# A helical minibinder against a Streptomycetaceae cupin

The target is a cupin from Streptomycetaceae: MKESDMAARTYGTKEANWQQFADTRIYIGDLADDGVPKSMGAGFACLHPGDVMEWVPSYDEFIVVLTGRFAVDFEGGSVSAGPHEMVWVEQGEPVAFRADGEKVLIAFGTNPPWQTTPETRASAGMFRPLSASPVD

The starting binder has 65 residues: SRSRRAFFRLARKLRRIRRSGKSISDKDLKKLVKEFMEENGDTDEDTLPFILALAKIYLRRLARR

Folding the sequences together gives this model.
């Protein structure tokens, strides 16, 4: 049985495809690429206090906080979440992602896969590949 | 937070243009994004296409939502 035919696989931060956002200490690690197209995107992100990622997702996104505290700013307010909490970010809403007072590790899912959209690909110049996990 | 405030100011400006019923050309949108960058003191060559892509996503949402 090929690995691509398996019913389930484990993905961790060590194998993720990490990229740095601009010159910040914000890192996004998509799940390791196994060559199988998927209907959803998924990965991890790590953010540090003082860094901000302004974004307008071209997809719907859910975010689960694993450690630390995560914040999302939007027009008219903000939300903050800790471990065991989730944030839902609506497609097309201008937001700012940040750590809330401490380093944060999150997991996320998107529909469709976030890096396959044309507008997100147009933003690719803001992301720089890393050779090793920034969280392991 | 200066960057965040400027970013949401750009978003509000785009919303106002859309509510007025006007379309915005790519040239005019680039001009608005360049003004945002100047406001932030941002000279990074990658910032223009980045913010422009985000602005287009938002304008699309505003058109039918």

The target site spans strands bearing Glu54, Trp55 and Asp73, loops bearing Val56 and Pro94, and a helical stretch from Glu119 to Met126. The binder meets this mix of acidic and nonpolar groups mainly through its first and third helices.

Every structure here is predicted, and every binding outcome is inferred from those structures without measurement. Each round makes substitutions in the baseline, the best binder so far.

## The aromatic faces of the two helices

Round 1 tries F7N/R60Y. Binder Phe7 rests against target Glu54 and Pro94, while binder Arg60 forms a salt bridge with target Glu119. Predicted binding is weaker. The variant cannot be placed reliably, and losing either the ring or the charge could be responsible.

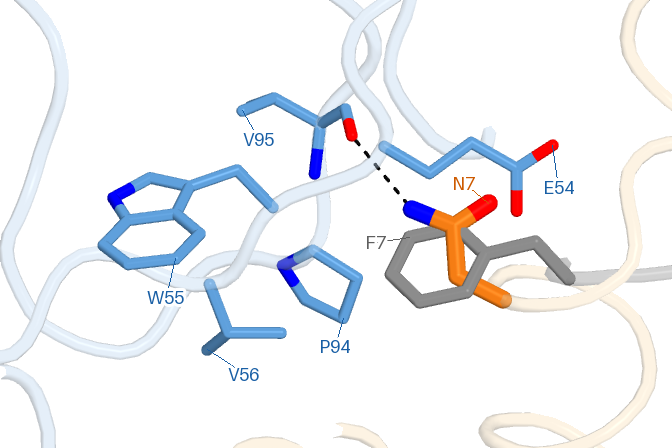
F7N near target Glu54, Trp55 and Pro94, with the old side chain gray, the new one orange and target residues blue. Dashes in these pictures mark polar contacts in a single prediction; the discussion ignores those that don't recur across predictions.

Round 2, F7D/F8G, replaces Phe7 and its first-helix neighbor Phe8, which covers target Asp73, Phe74, Pro94, Val95 and Ala96. The variant comes out far behind in the prediction. Its position is uncertain, but aspartate may repel target Glu54, and glycine may both empty the contact and loosen the helix.

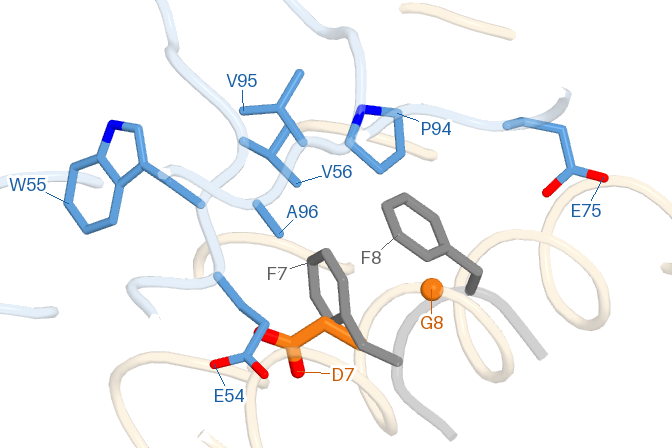
F7D/F8G laid onto the baseline pose, near target Glu54, Pro94 and Val95.

In round 3, F8S/R60Y changes that same Phe8 and the arginine paired with target Glu119. By the model, binding is much less likely, and no dependable pose emerges. Since round 1 shares R60Y, serine at position 8 appears costlier than asparagine at 7.

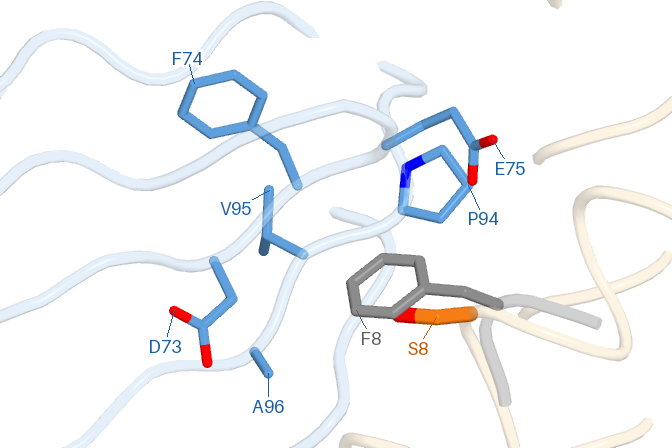
F8S laid onto the baseline pose, near target Asp73, Phe74 and Pro94.

Round 4 makes F50A/I57M in the third helix. Binder Phe50 touches target Phe21, Trp55, Ser123 and Met126, and binder Ile57 meets target Val56, Ser58 and Glu119. Predicted binding is much weaker, with the placement unresolved. Alanine plausibly leaves a largely nonpolar pocket unfilled, though methionine may contribute.

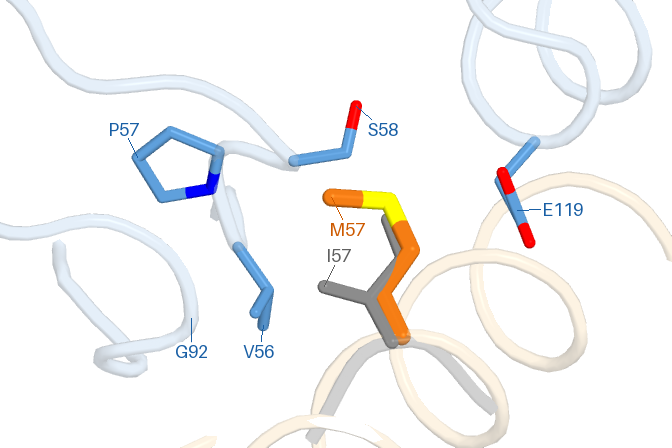
I57M laid onto the baseline pose, near target Val56, Ser58 and Glu119.

Round 5, S3L/F7L, alters binder Ser3, a loop residue hydrogen-bonded to target Glu54, along with Phe7, which also contacts that glutamate. The pair falls far behind in the prediction, leaving the starting design as the baseline. No trustworthy contacts are available, but leucine offers neither a hydroxyl nor a flat ring, and either absence could matter.

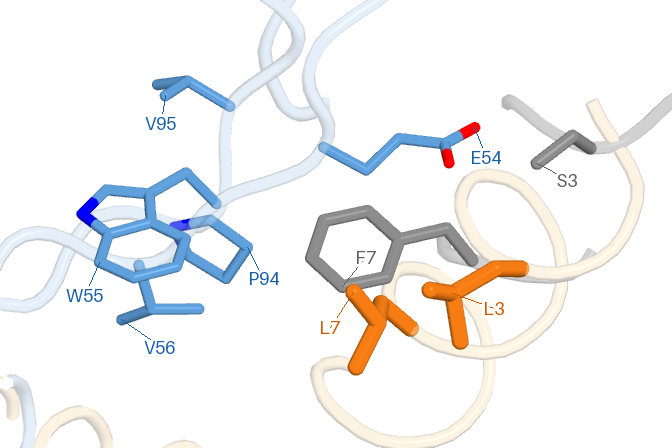
S3L/F7L near target Glu54, Trp55 and Pro94.

## Around target Glu54 and Trp55

Round 6 tries L54M, where the binder's third-helix leucine lies against target Trp55 and Val56. Predicted binding is much stronger, and this becomes the baseline. Methionine keeps both partners, but contacts shift elsewhere: binder Ala6 and Phe7 gain backbone hydrogen bonds to target Glu54 as binder Ser3 loses its bond, and the salt bridge to target Asp73 passes from binder Arg4 to Arg5. The flexible, unbranched side chain may let both helices settle more favorably.

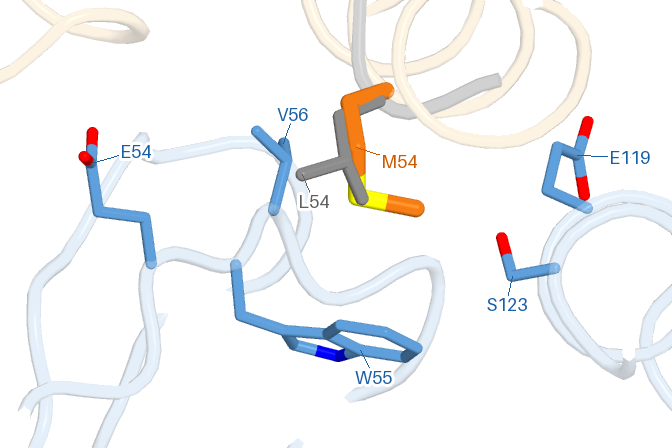
L54M beside target Trp55 and Val56.

Round 7, A6G, removes the methyl group from the binder residue whose backbone now bonds to target Glu54. The design is much less likely to bind, by the model. Glycine only grazes the glutamate and the bond disappears, perhaps because the start of the helix becomes more mobile in this baseline.

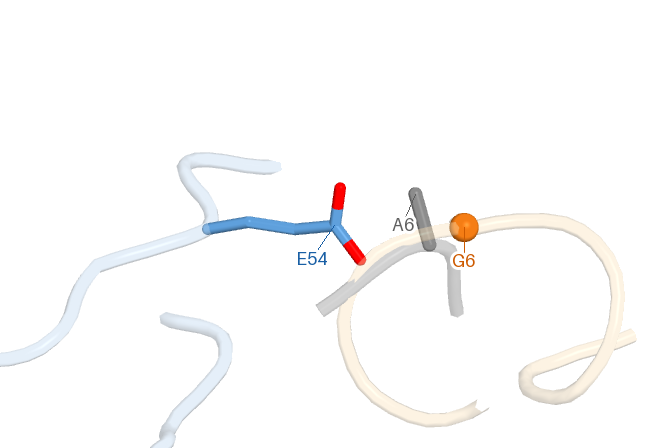
A6G beside target Glu54.

Round 8 combines L48F/F50Y. Binder Leu48 has no lasting target contact, whereas Phe50 sits among target Phe21, Trp55, Ser123 and Met126. The variant comes out ahead in the prediction, and both substitutions carry forward. Tyr50 keeps the ring's contacts and adds a hydrogen bond to the backbone of target Glu54, while Phe48 stays off the interface. The hydroxyl is the likelier explanation, although its effect is not isolated.

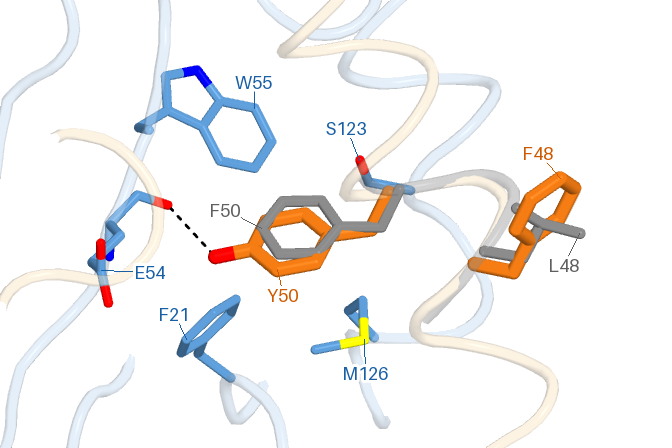
L48F/F50Y with target Phe21, Glu54, Trp55 and Met126.

Round 9 applies A6G to the new baseline, where Ala6 still bonds through its backbone to target Glu54. Predicted binding is about unchanged, and alanine stays. The bond is again lost, as is binder Arg5's salt bridge, while binder Phe7 and Phe8 gain nonpolar contacts. The added tyrosine bond might make flexibility more tolerable, but the contacts do not clearly explain the contrast with round 7.

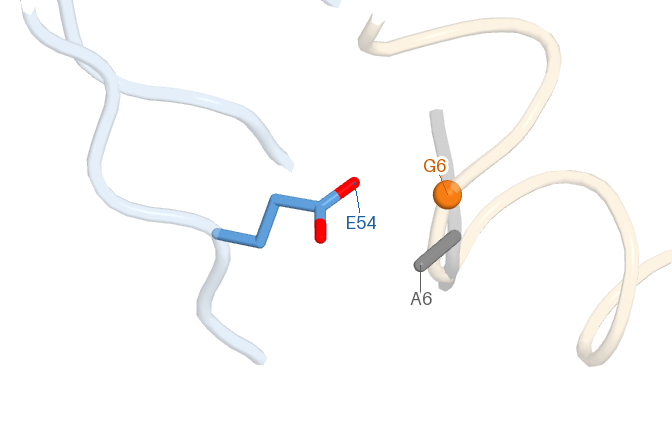
A6G next to target Glu54.

In round 10, Y50N/A53R replaces the binder's pocket tyrosine and Ala53, which touches target Glu119. The prediction puts this variant far behind. Asn50 bonds to target Ser123 and touches Met126, but loses target Phe21, Trp55 and Glu54. Binder Arg53 hydrogen-bonds to target Ser123 and the Ala122 backbone. Together with round 4, this suggests that the pocket needs a ring, for which new polar contacts do not compensate.

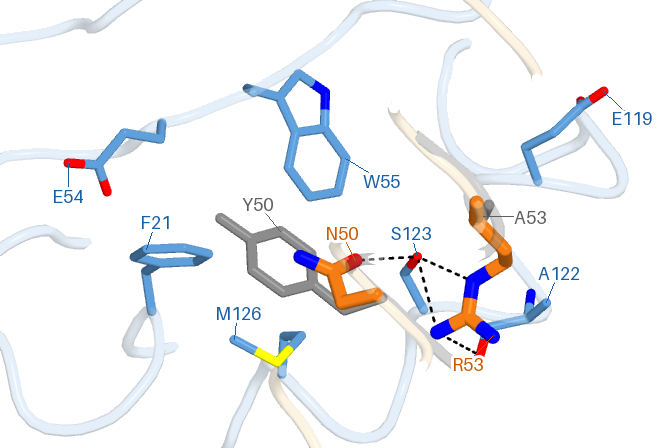
Y50N/A53R among target Phe21, Trp55, Ala122 and Ser123.

## The surface near target Asp73

Round 11 tests F8W/T47V. Binder Phe8 spans target Asp73, Phe74, Glu75, Pro94 and Val95, and binder Thr47 just brushes target Met126. The variant draws level in the prediction and is not kept. Trp8 retains only target Asp73 and Phe74, while Val47 settles against Met126 and binder Phe7 shifts toward target Val56 and Pro94. Gains and losses may cancel.

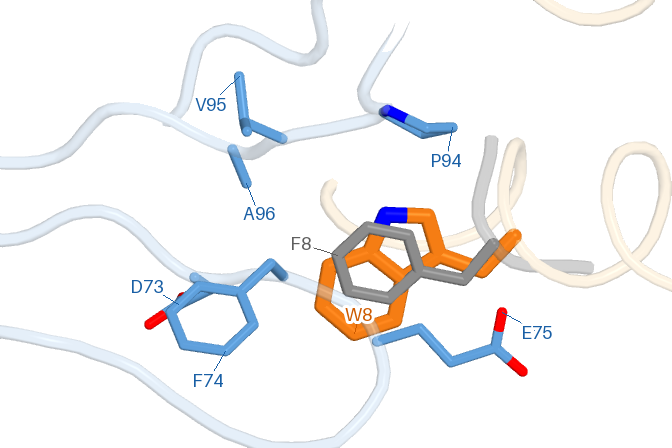
F8W beside target Asp73, Phe74 and Pro94.

Round 12 makes R5Q in the binder's opening loop. Arg5 touches target Val52 and Glu54 and pairs with Asp73, close to the target's positively charged Arg98. By the model, binding becomes less likely. Glutamine keeps only a hydrogen bond to Asp73, suggesting that arginine's reach and salt bridge outweigh any repulsion.

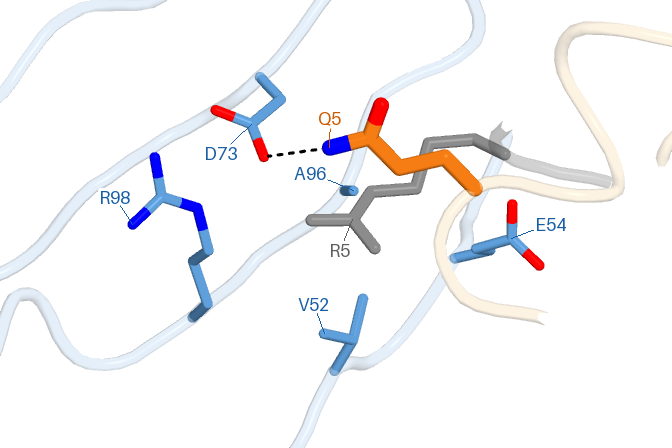
R5Q near target Val52, Asp73 and Arg98.

## Along the target's loops

Round 13 introduces A6K/I57V. Binder Ala6 makes its backbone bond to target Glu54, and binder Ile57 contacts target Val56, Pro57, Ser58 and Glu119. Predicted binding is stronger, and the pair joins the baseline. Lys6 keeps the bond and also lies against Glu54, Val57 gives up only target Pro57, and binder Phe7 reaches target Val56. Extra packing or a closer fit could explain the gain, so neither substitution earns sole credit.

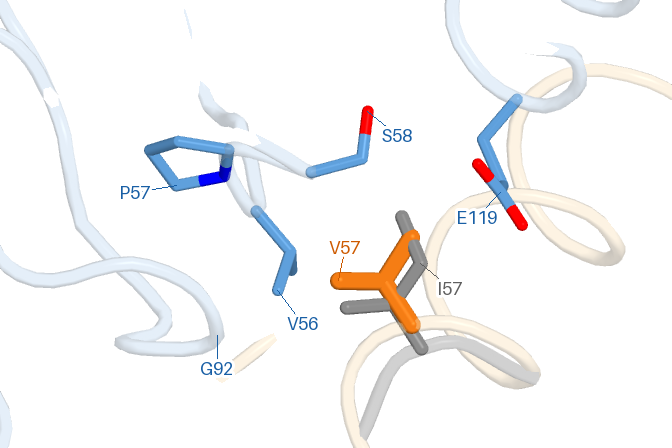
I57V beside target Val56, Pro57, Ser58 and Glu119.

Round 14, R61K, concerns a third-helix arginine that touches target Gly92 and pairs with Glu93. The variant is about as likely to bind, by the model, and the baseline stands. Lysine preserves the salt bridge, so either positive group seems adequate.

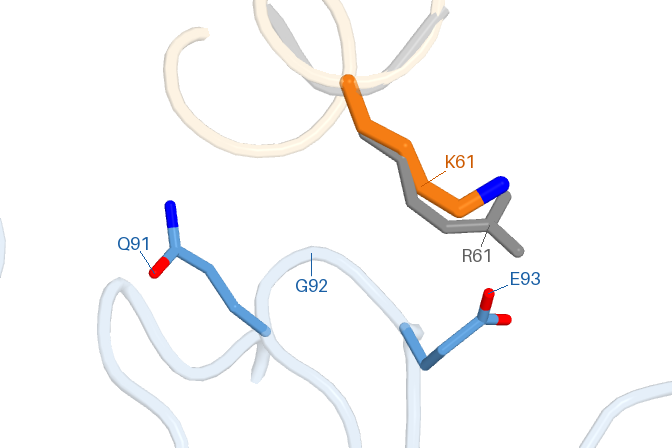
R61K near target Gln91, Gly92 and Glu93.

Round 15 tries F8L/T47E, changing the binder ring that stretches from target Asp73 to Pro94 and the threonine at the edge of target Met126. It comes out behind in the prediction. Leu8 reaches only target Phe74 and Pro94, Glu47 leans on Met126, and binder Arg5 loses packing. Reduced coverage at position 8 is a plausible cause.

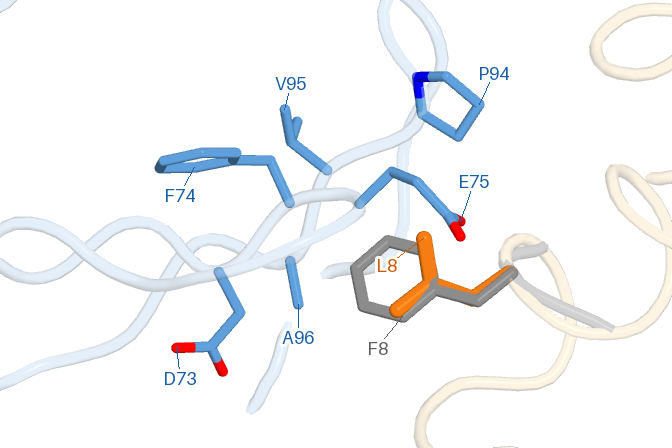
F8L beside target Phe74, Pro94 and Val95.

In round 16, F8A/A53Q replaces the same ring and the binder alanine beside target Glu119. Predicted binding is far weaker. Ala8 loses the whole patch and merely skims target Glu54, while Gln53 contacts target Glu119 and Ala122. The result echoes glycine and serine at position 8, though each comes with a second substitution.

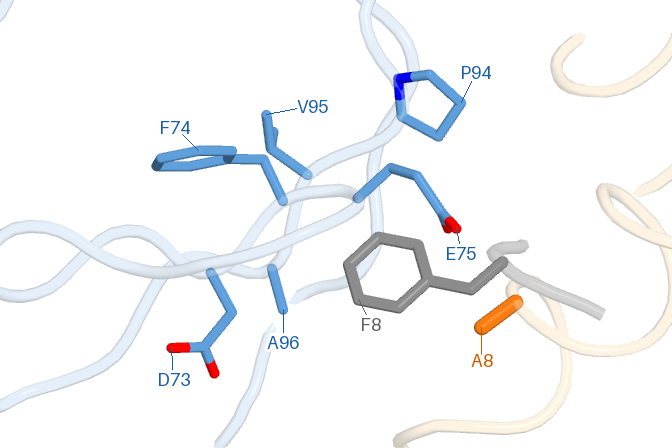
F8A near target Asp73, Phe74 and Pro94.

## The edges of the interface

Round 17 makes R5G/E45Q. Binder Arg5 lies across target Val52, Glu54 and Ala96 and pairs with Asp73, whereas binder Glu45 has no persistent partner on the target. The model makes binding less likely. Gly5 scarcely reaches Glu54 and Gln45 remains unengaged, which points to the missing arginine, as in round 12.

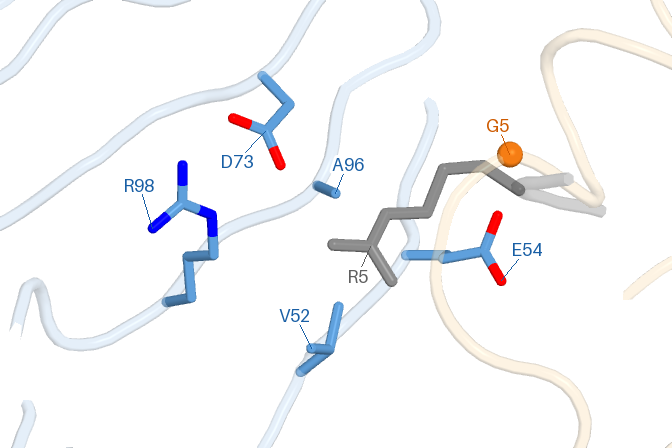
R5G near target Val52, Glu54 and Asp73.

Round 18, P49D, replaces a third-helix proline in glancing contact with target Ala122. Predicted binding holds about steady, and proline stays. Aspartate makes equally little contact, probably because this position is peripheral.

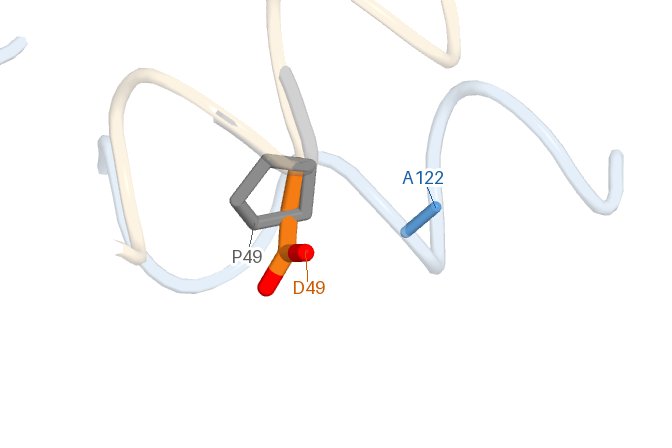
P49D beside target Ala122.

Round 19 combines T47E/P49D, at binder positions that lightly touch target Met126 and Ala122, respectively. The prediction is roughly a tie, so neither is adopted. Glu47 rests against Met126, Asp49 remains marginal, and binder Lys6 gains a salt bridge to target Glu54 without evident benefit. This tolerance of T47E suggests that F8L accounts for the loss in round 15.

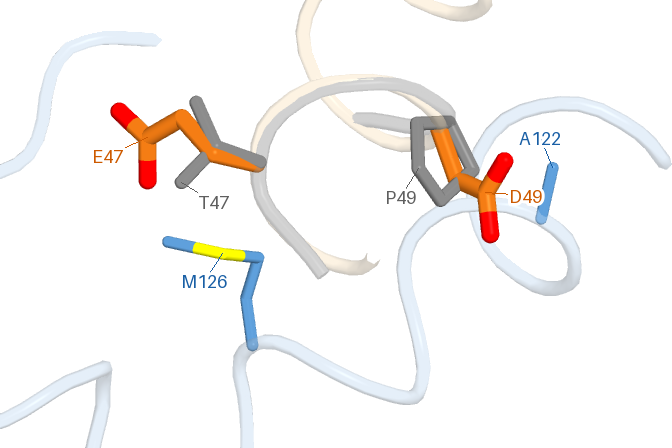
T47E/P49D near target Ala122 and Met126.

## The interface as a whole

The best design is that of round 13, which carries A6K/L48F/F50Y/M54 from L54M/I57V and comes out far ahead of the start in the prediction: SRSRRKFFRLARKLRRIRRSGKSISDKDLKKLVKEFMEENGDTDEDTFPYILAMAKVYLRRLARR

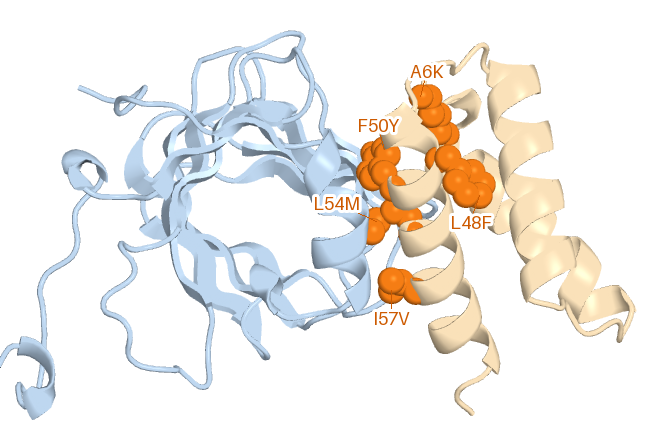
The final complex, with the target pale blue, the binder pale orange and side chains that differ from the start as orange spheres.

On the binder's third helix, the predictions favor methionine at 54 against target Trp55 and Val56, the only gain traced to a single substitution. They also favor an aromatic ring at 50, where tyrosine can reach the backbone of target Glu54. Valine fits at 57, and either arginine or lysine at 61 serves target Glu93.

Near the binder's amino terminus, the predictions favor arginine at 5 for target Asp73, backbone bonds from 6 and 7 to target Glu54, phenylalanine at 7, and a large aromatic side chain at 8 over target Phe74. Binder positions 47 and 49 tolerate the changes tried. Predicted binding is weaker in every variant that removes the ring at 7, 8 or 50 or the arginine at 5, so these are the changes to avoid, although the evidence on the rings comes from paired substitutions. Glycine at 6 is a risk that depends on the rest of the design.